User: The target is the CRISPR system Cms protein Csm2 from Bacillota, and the binder is a nanobody, numbered sequentially along its chain.

Target: MDMKDAKKVVESLNTNKWGNIMLSTNQIRKFLAGVNGIHNRILAYQGAGKMEGDKLPQDIVDEIQYVKIKLIYQSGREKEVKSFMEKADIERIMDDIGDSKKKFIAFNRYIEAIVAYHKYKGGN

Starting binder: EVQLVESGGGLVQAGGSLRLFCAASGFTLSSGFTAWLRQAPGKRREWVALIMIDGSALYADSVKDRFTISRDNAKNTVSLQMNSLKPEDTAIYFCARDGGRGKFLWGQGTQVTVSS

Predicted complex (target, then binder):
């Protein structure tokens, strides 16, 4: 997953009759905050010397699962969140993270790229 | 004060059925969604099923058409009916609810063991 994948995801999102992307980043705001919060906690663990190598502590692994399940719940309520989750392949990619710091950081960059392309294309 | 307690686990032969229960105290399950997750030995906890406020359900592909999640508002419980069980369904099963502060409230888990 890289910048080209993020662009493809955003280009695949549903648009209204005026060509505006129907998904709002507000609809996934808690997910975005959750991913960013996990990233900040990884940095804090590293700065405190509480992380060895590539392995994430269990509380961070659990928080990744929490963020995923919250998005699954929202996808059951909001069709544009469901479409996003499917087109960005979120469930599979998050499952593949496991306890790998490297994979989480790659995922975080992918999410940031999606948000950037969404904003570039005039999304809210 | 608030608590989730799983029960109903046990040993069952492949092809058999089992029903798990998640009982809540200190809050009402119908005021939010409830999820079932499971963790096999040496593996990460994985999502299984979710019941929404309106009673509709979502399932992981691995259990779709075999498991059914339901809620009993009068008893303040959520249950997971597991049919056509396979050895790969062997795991500790947990129920989970949004506990605030970005974390789930978890139960202690109940062991399900499916023998071949």
């Amino acid at each position: 997953m890289d910048m080209k994948d993020a662009k493809k995801v955003v280009e695949s999102l549903n648009t209204n009759k005026w060509g505006n992307i129907m998904l709002s980043t507000n609809q996934i705001r808690k997910f975005l905050a959750g991913v960013n919060g996990i990233h900040n906690r990884i940095l804090a663990y590293q700065g405190a010397g509480k992380m060895e190598g590539d392995k994430l502590p269990q509380d961070i692994v659990d928080e990744i699962q929490y963020v995923k399940i919250k998005l699954i719940y929202q996808s059951g309520r909001e069709k544009e969140v469901k479409s996003f989750m499917e087109k960005a392949d979120i469930e599979r990619i998050m499952d593949d993270i496991g306890d790998s710091k490297k994979k989480f950081i790659a995922f975080n960059r992918y999410i940031e790229a999606i948000v950037a392309y969404h904003k570039y294309k005039g999304g809210n | 004060e608030v608590q989730l307690v799983e029960s109903g686990g046990g040993l069952v032969q492949a092809g058999g059925s089992l029903r798990l229960f998640c009982a809540a105290s200190g809050f009402t399950l119908s005021s939010g969604f409830t999820a079932w997750l499971r963790q096999a030995p040496g593996k990460r906890r994985e999502w299984v099923a979710l019941i929404m406020i309106d009673g509709s359900a979502l399932y992981a592909d691995s259990v779709k058409d075999r498991f059914t999640i339901s809620r009993d508002n009068a008893k303040n419980t959520v249950s997971l009916q597991m049919n056509s069980l396979k050895p790969e369904d062997t795991a500790i099963y947990f129920c989970a609810r949004d506990g605030g502060r970005g974390k789930f409230l978890w139960g202690q888990g109940t062991q399900v063991t499916v023998s071949s």

Reply: All structures and binding effects here come from computational prediction, not laboratory measurement.

User: In the first trial, would the binder bind better or worse after L50H and L58W?

Reply: Neither, predicted binding is similar. In CDR2, Leu50 packs against the target's Tyr73, whereas His50 lies against Ile69 and Ile72. Trp58 keeps the leucine's contacts with the target's Ile72 and Gly76. Other contacts shift both ways, so gains may offset losses. The starting design remains the reference, the best so far.

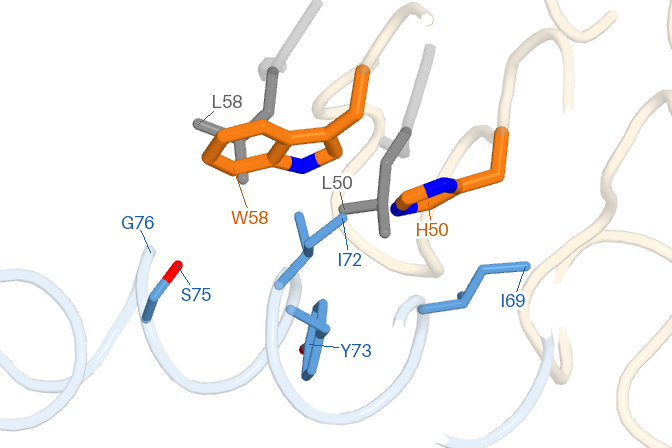
L50H and L58W near the target's Ile69, Ile72, Tyr73 and Gly76, with old side chains gray, new ones orange and target residues blue. Each close-up shows one of several predicted models, with close polar atoms joined by dashes; the text follows the consensus of the predictions, so the two can differ.

User: Evaluate the effect of D98L and F104Q on affinity.

Reply: Predicted affinity falls sharply. In CDR3, Asp98 hydrogen-bonds to the target's Tyr66 and forms a salt bridge with Lys70, while Phe104 covers Tyr66 and Ile69. The variant has no reliable pose. Leucine cannot make those polar bonds and glutamine is a poor partner for a hydrophobic surface, so either could be responsible.

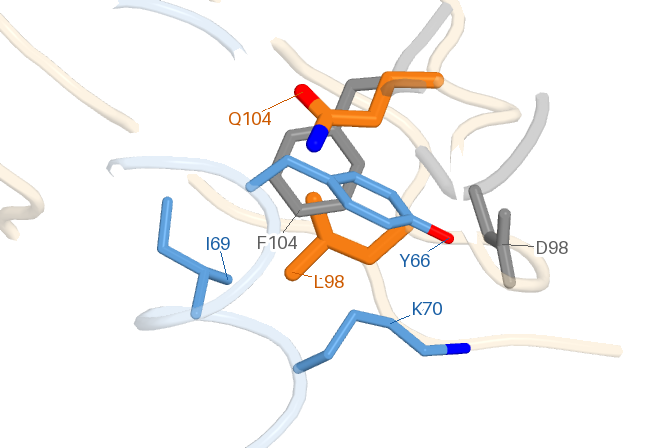
D98L and F104Q overlaid on the reference pose, by the target's Tyr66, Ile69 and Lys70.

User: Is L58F a help, a hindrance, or neither?

Reply: Neither, by prediction. Phe58 still touches the target's Ile72 but not Gly76. The binder's Leu50 loses Tyr73, while its Arg45 gains a salt bridge to the target's Asp62. Position 58 seems to accept a large hydrophobic ring without profiting from it.

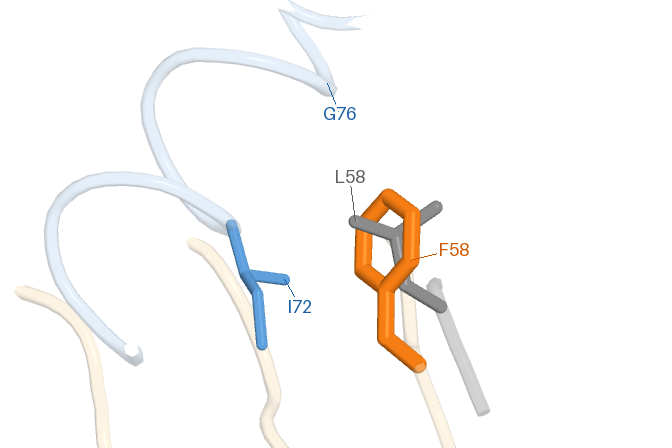
L58F beside the target's Ile72 and Gly76.

User: Would binding be better or worse after L50K and G102L?

Reply: Much worse, in the model. Leu50 rests on the target's Tyr73, and Gly102 in CDR3 only grazes Glu63 and Tyr66. The variant's placement is uncertain. Burying a lysine charge may be costly, though losing a flexible glycine could also matter.

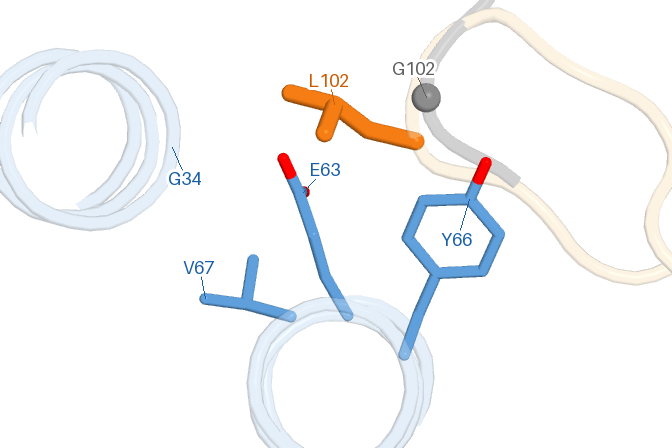
G102L near the target's Glu63, Tyr66 and Val67.

User: How do L50M and D98G affect affinity?

Reply: Computed affinity drops steeply, and no dependable pose emerges. Methionine keeps position 50 hydrophobic beside the target's Tyr73, but glycine removes the side chain that bonds to Tyr66 and Lys70. That loss is the likelier cause, although the pair cannot be separated.

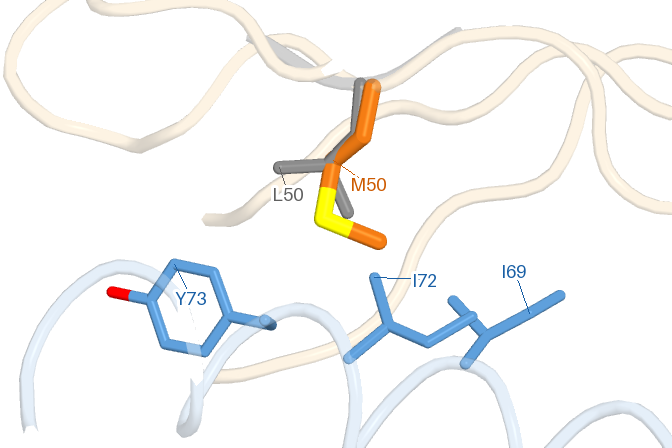
L50M beside the target's Ile69, Ile72 and Tyr73.

User: What is your verdict on F33L with F104L?

Reply: A predicted hindrance. Phe33 in CDR1 spans the target's Ile69, Lys70 and Tyr73, and Phe104 lies against Tyr66 and Ile69. Two smaller leucines may cover this surface less fully, but the pose is too uncertain to show it.

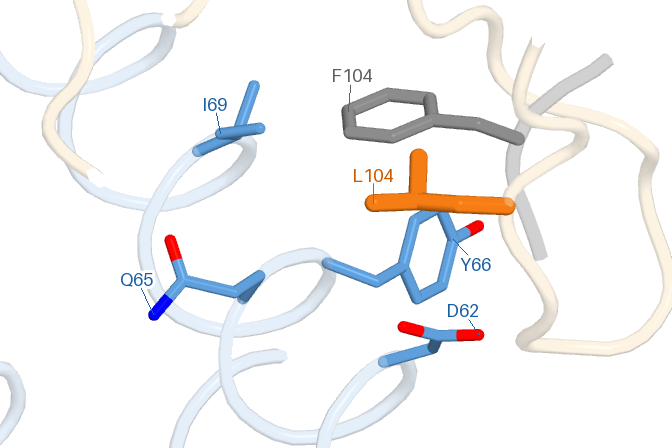
F104L near the target's Gln65, Tyr66 and Ile69.

User: Would the binder do better or worse with A35L?

Reply: Better, according to the prediction. Ala35 in CDR1 has no consistent target contact, whereas Leu35 reaches the target's Ile69. The binder's Leu37 loses its own contact with that residue, but the longer side chain at 35 probably fills the space more snugly. This design becomes the reference.

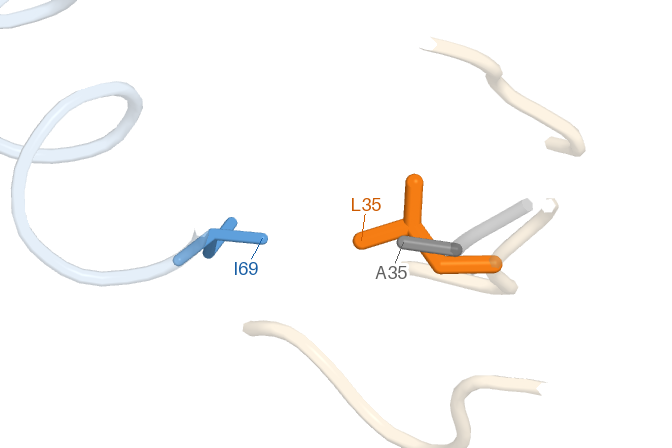
A35L beside the target's Ile69.

User: Evaluate L50G together with D98L.

Reply: Modelled affinity decreases greatly, with no trustworthy pose. Glycine removes the side chain resting on the target's Tyr73, and leucine removes the carboxylate that engages Tyr66 and Lys70. Both losses plausibly contribute.

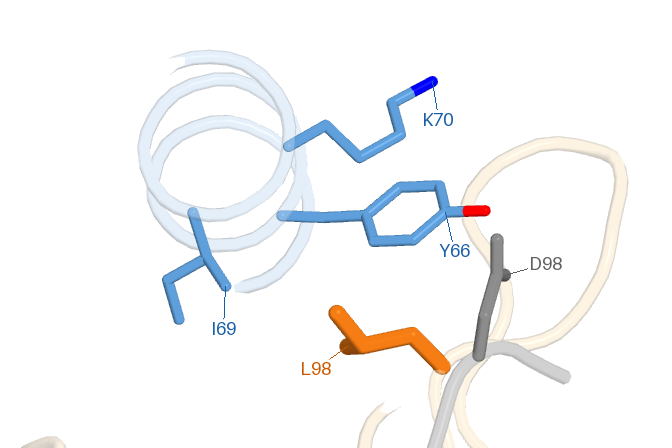
D98L near the target's Tyr66, Ile69 and Lys70.

User: Do L35A and M52E help or hinder?

Reply: They are predicted to hinder badly, leaving the pose unresolved. Ala35 gives up the contact with the target's Ile69, but the starting design had that alanine too. This points to Glu52, which puts a charge where the CDR2 methionine lay against the target's Tyr73 and Gly76.

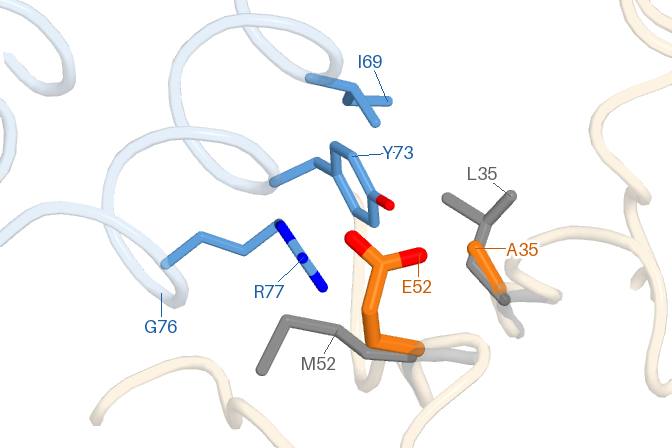
L35A and M52E overlaid on the reference pose, by the target's Ile69, Tyr73, Gly76 and Arg77.

User: Is binding better or worse after F33W and F104W?

Reply: Far worse, the model suggests. In the reference, Phe33 meets the target's Lys70 and Tyr73, and Phe104 meets Tyr66 and Ile69. The variant cannot be placed with confidence. Tryptophan preserves aromatic character, so excess bulk at one or both sites is a plausible explanation.

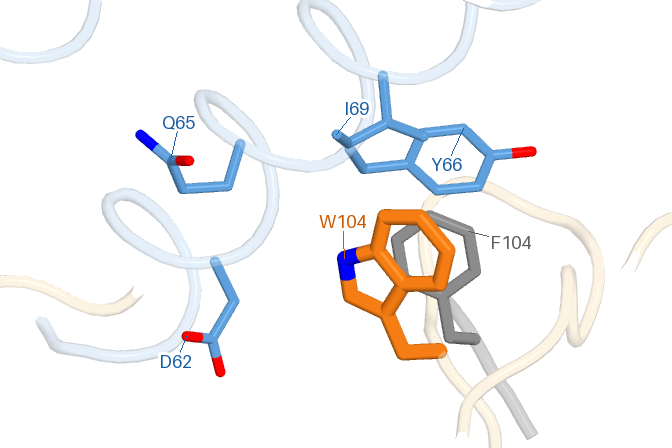
F104W near the target's Gln65, Tyr66 and Ile69.

User: What does F104L alone do to affinity?

Reply: Predicted affinity decreases. Phe104 touches both Tyr66 and Ile69 on the target, while Leu104 keeps only Tyr66. The smaller side chain apparently leaves part of the hydrophobic patch uncovered.

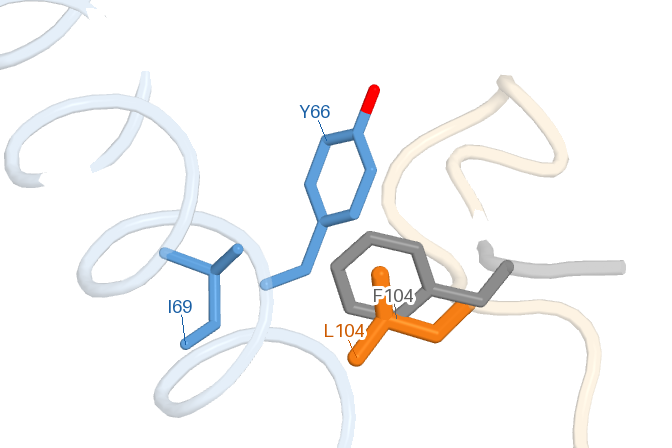
F104L beside the target's Tyr66 and Ile69.

User: And your verdict on I53E combined with F104L?

Reply: A help, as computed. Ile53 in CDR2 only brushes the target's Tyr73, whereas Glu53 lies against it and forms a hydrogen bond. Leu104 again contacts only Tyr66. Since F104L alone was unfavorable, the credit goes to I53E, probably through that new bond. Both substitutions enter the reference.

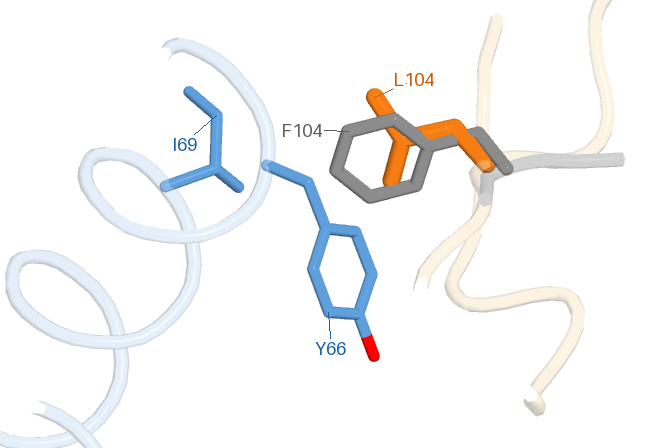
F104L next to the target's Tyr66 and Ile69.

User: Would binding improve or worsen with E53S and D98Q?

Reply: It is expected to worsen greatly, and no firm pose is found. Serine may be too short to bond to the target's Tyr73 as Glu53 does. Glutamine can hydrogen-bond, but lacks the charge that pairs Asp98 with the target's Lys70. Either change could explain the drop.

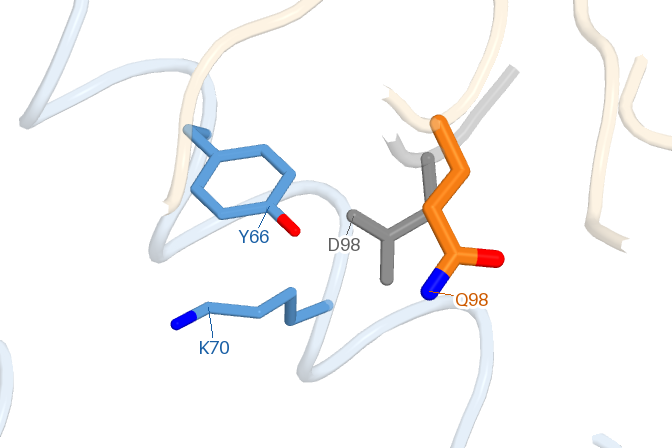
D98Q near the target's Tyr66 and Lys70.

User: Assess the effect of G32S and M52L on affinity.

Reply: Modelled affinity increases. Leu52 retains the methionine's contacts with the target's Tyr73 and Gly76 and adds Arg77. Position 32 in CDR1 makes no lasting contact as glycine or serine. The extra packing is the visible gain, but serine could influence the loop's shape, so neither gets sole credit. Both are carried into the reference.

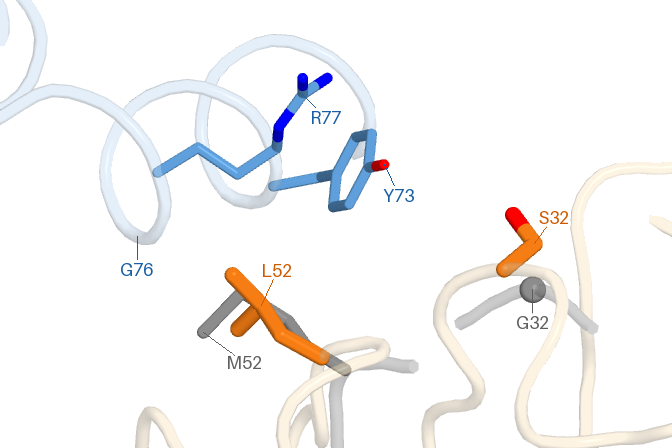
G32S and M52L, with the target's Tyr73, Gly76 and Arg77.

User: Are G100K and G102L a help, a hindrance, or neither?

Reply: Neither, the prediction indicates. Lys100, like the glycine, finds no stable partner on the target. Leu102 turns a glancing contact with the target's Tyr66 into packing, without evident benefit, so the reference stays. Its tolerance here suggests that L50K was the main problem in their earlier pairing.

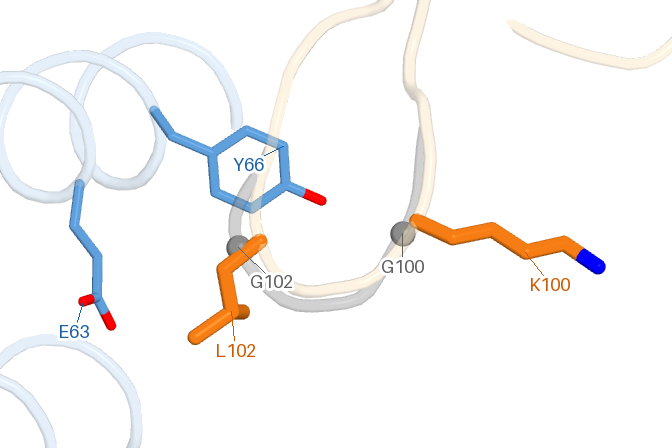
G100K and G102L, with the target's Glu63 and Tyr66.

User: Would the binder fare better or worse after L35Y and L58V?

Reply: Much worse in prediction, with no convincing pose. Tyrosine may crowd the space where Leu35 meets the target's Ile69, and valine may fall short of Ile72 and Gly76, which Leu58 reaches. Their shares of the loss are unknown.

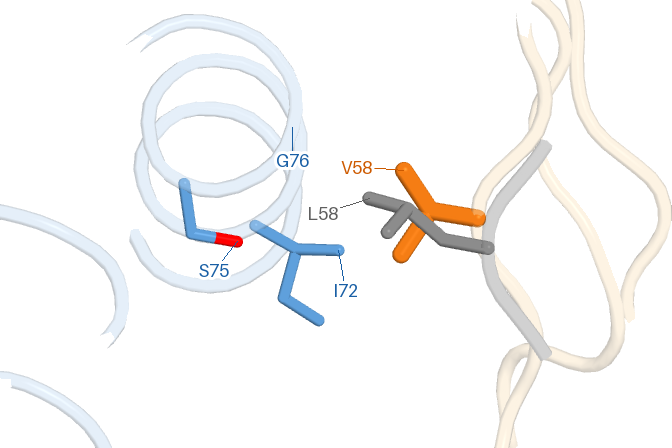
L58V near the target's Ile72, Ser75 and Gly76.

User: Evaluate L58N for its effect on affinity.

Reply: Computed affinity falls heavily, and the binder has no well-defined placement. Asparagine is close to leucine in size but polar. Since phenylalanine and tryptophan were tolerated here, the patch at the target's Ile72 and Gly76 seems to need a hydrophobic partner more than an exact shape.

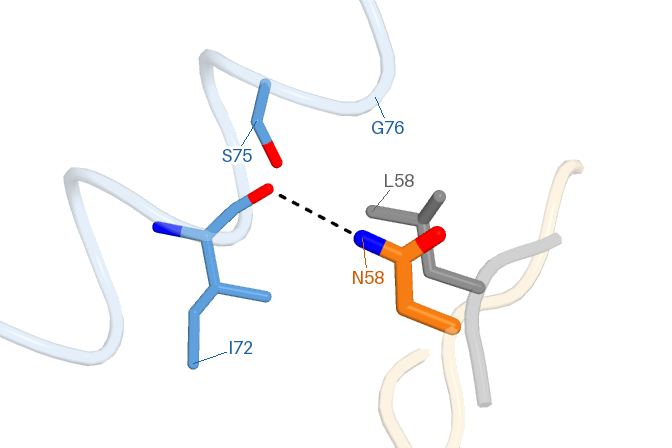
L58N near the target's Ile72, Ser75 and Gly76.

User: How do you judge L35F with L52M?

Reply: A major hindrance, by prediction. Phe35 still touches the target's Ile69, but Met52 loses Arg77. The binder's Phe33 also loses Ile69 and Lys70, and Asp98 loses its salt bridge, although Arg45 gains one with the target's Asp62. Methionine served at 52 in earlier references, so the larger ring at 35 may be displacing its neighbors.

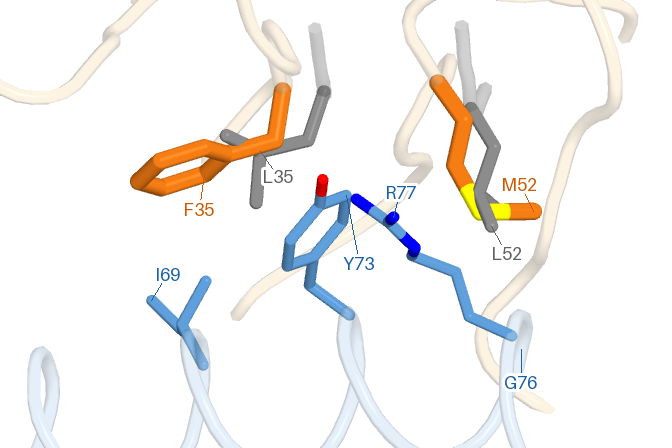
L35F and L52M, with the target's Ile69, Tyr73, Gly76 and Arg77.

User: Is binding better or worse with L35M and L50A?

Reply: Far worse, as modelled, and the pose is in doubt. Methionine offers the target's Ile69 a more flexible partner than Leu35, and alanine probably cannot reach Tyr73 as Leu50 does. Neither substitution is isolated.

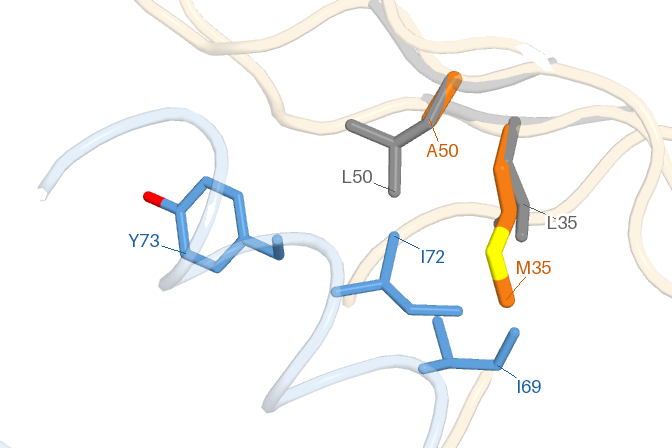
L35M and L50A overlaid on the reference pose, by the target's Ile69, Ile72 and Tyr73.

User: Which design is best overall?

Reply: The one carrying G32S, A35L, M52L, I53E and F104L. It is predicted to bind far better than the starting design, with a confidently modelled interface in which Leu104 touches both Tyr66 and Ile69 of the target.

Final binder: EVQLVESGGGLVQAGGSLRLFCAASGFTLSSSFTLWLRQAPGKRREWVALILEDGSALYADSVKDRFTISRDNAKNTVSLQMNSLKPEDTAIYFCARDGGRGKLLWGQGTQVTVSS

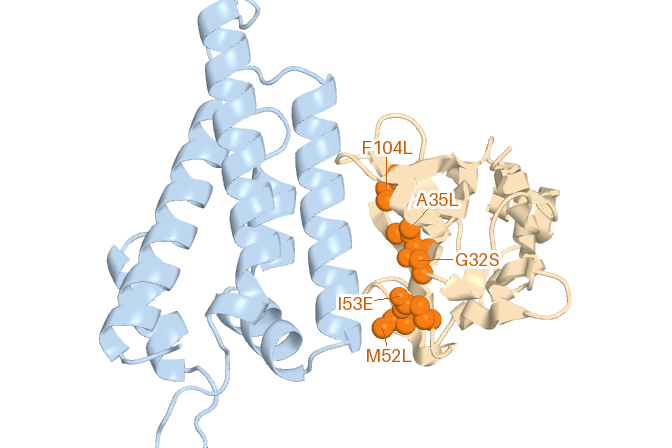
The final complex, with the target pale blue, the binder pale orange and side chains that differ from the start as orange spheres.

User: What does this target want from a binder?

Reply: The predictions favor hydrophobic cover of its helical surface around Tyr66, Ile69, Ile72, Tyr73 and Gly76. On the binder, that means phenylalanine at 33 and leucine at 35, 50, 52 and 58, with aromatic rings also tolerated at 58. At 104, phenylalanine did better than leucine in the direct comparison, although the final design carries leucine.

They also favor two acidic side chains: Asp98 for the target's Tyr66 and Lys70, and Glu53 for its Tyr73. Every variant replacing Asp98 fared far worse, though each carried a second substitution. The framework's Arg44, Arg45 and Trp47 add contacts but were never varied.

The clearest thing to avoid is a small polar side chain at 58. With less certainty, since the evidence comes from paired substitutions, the predictions also disfavor charge at 50 or 52, very small residues at 50, aromatic rings at 35, and tryptophan at both 33 and 104.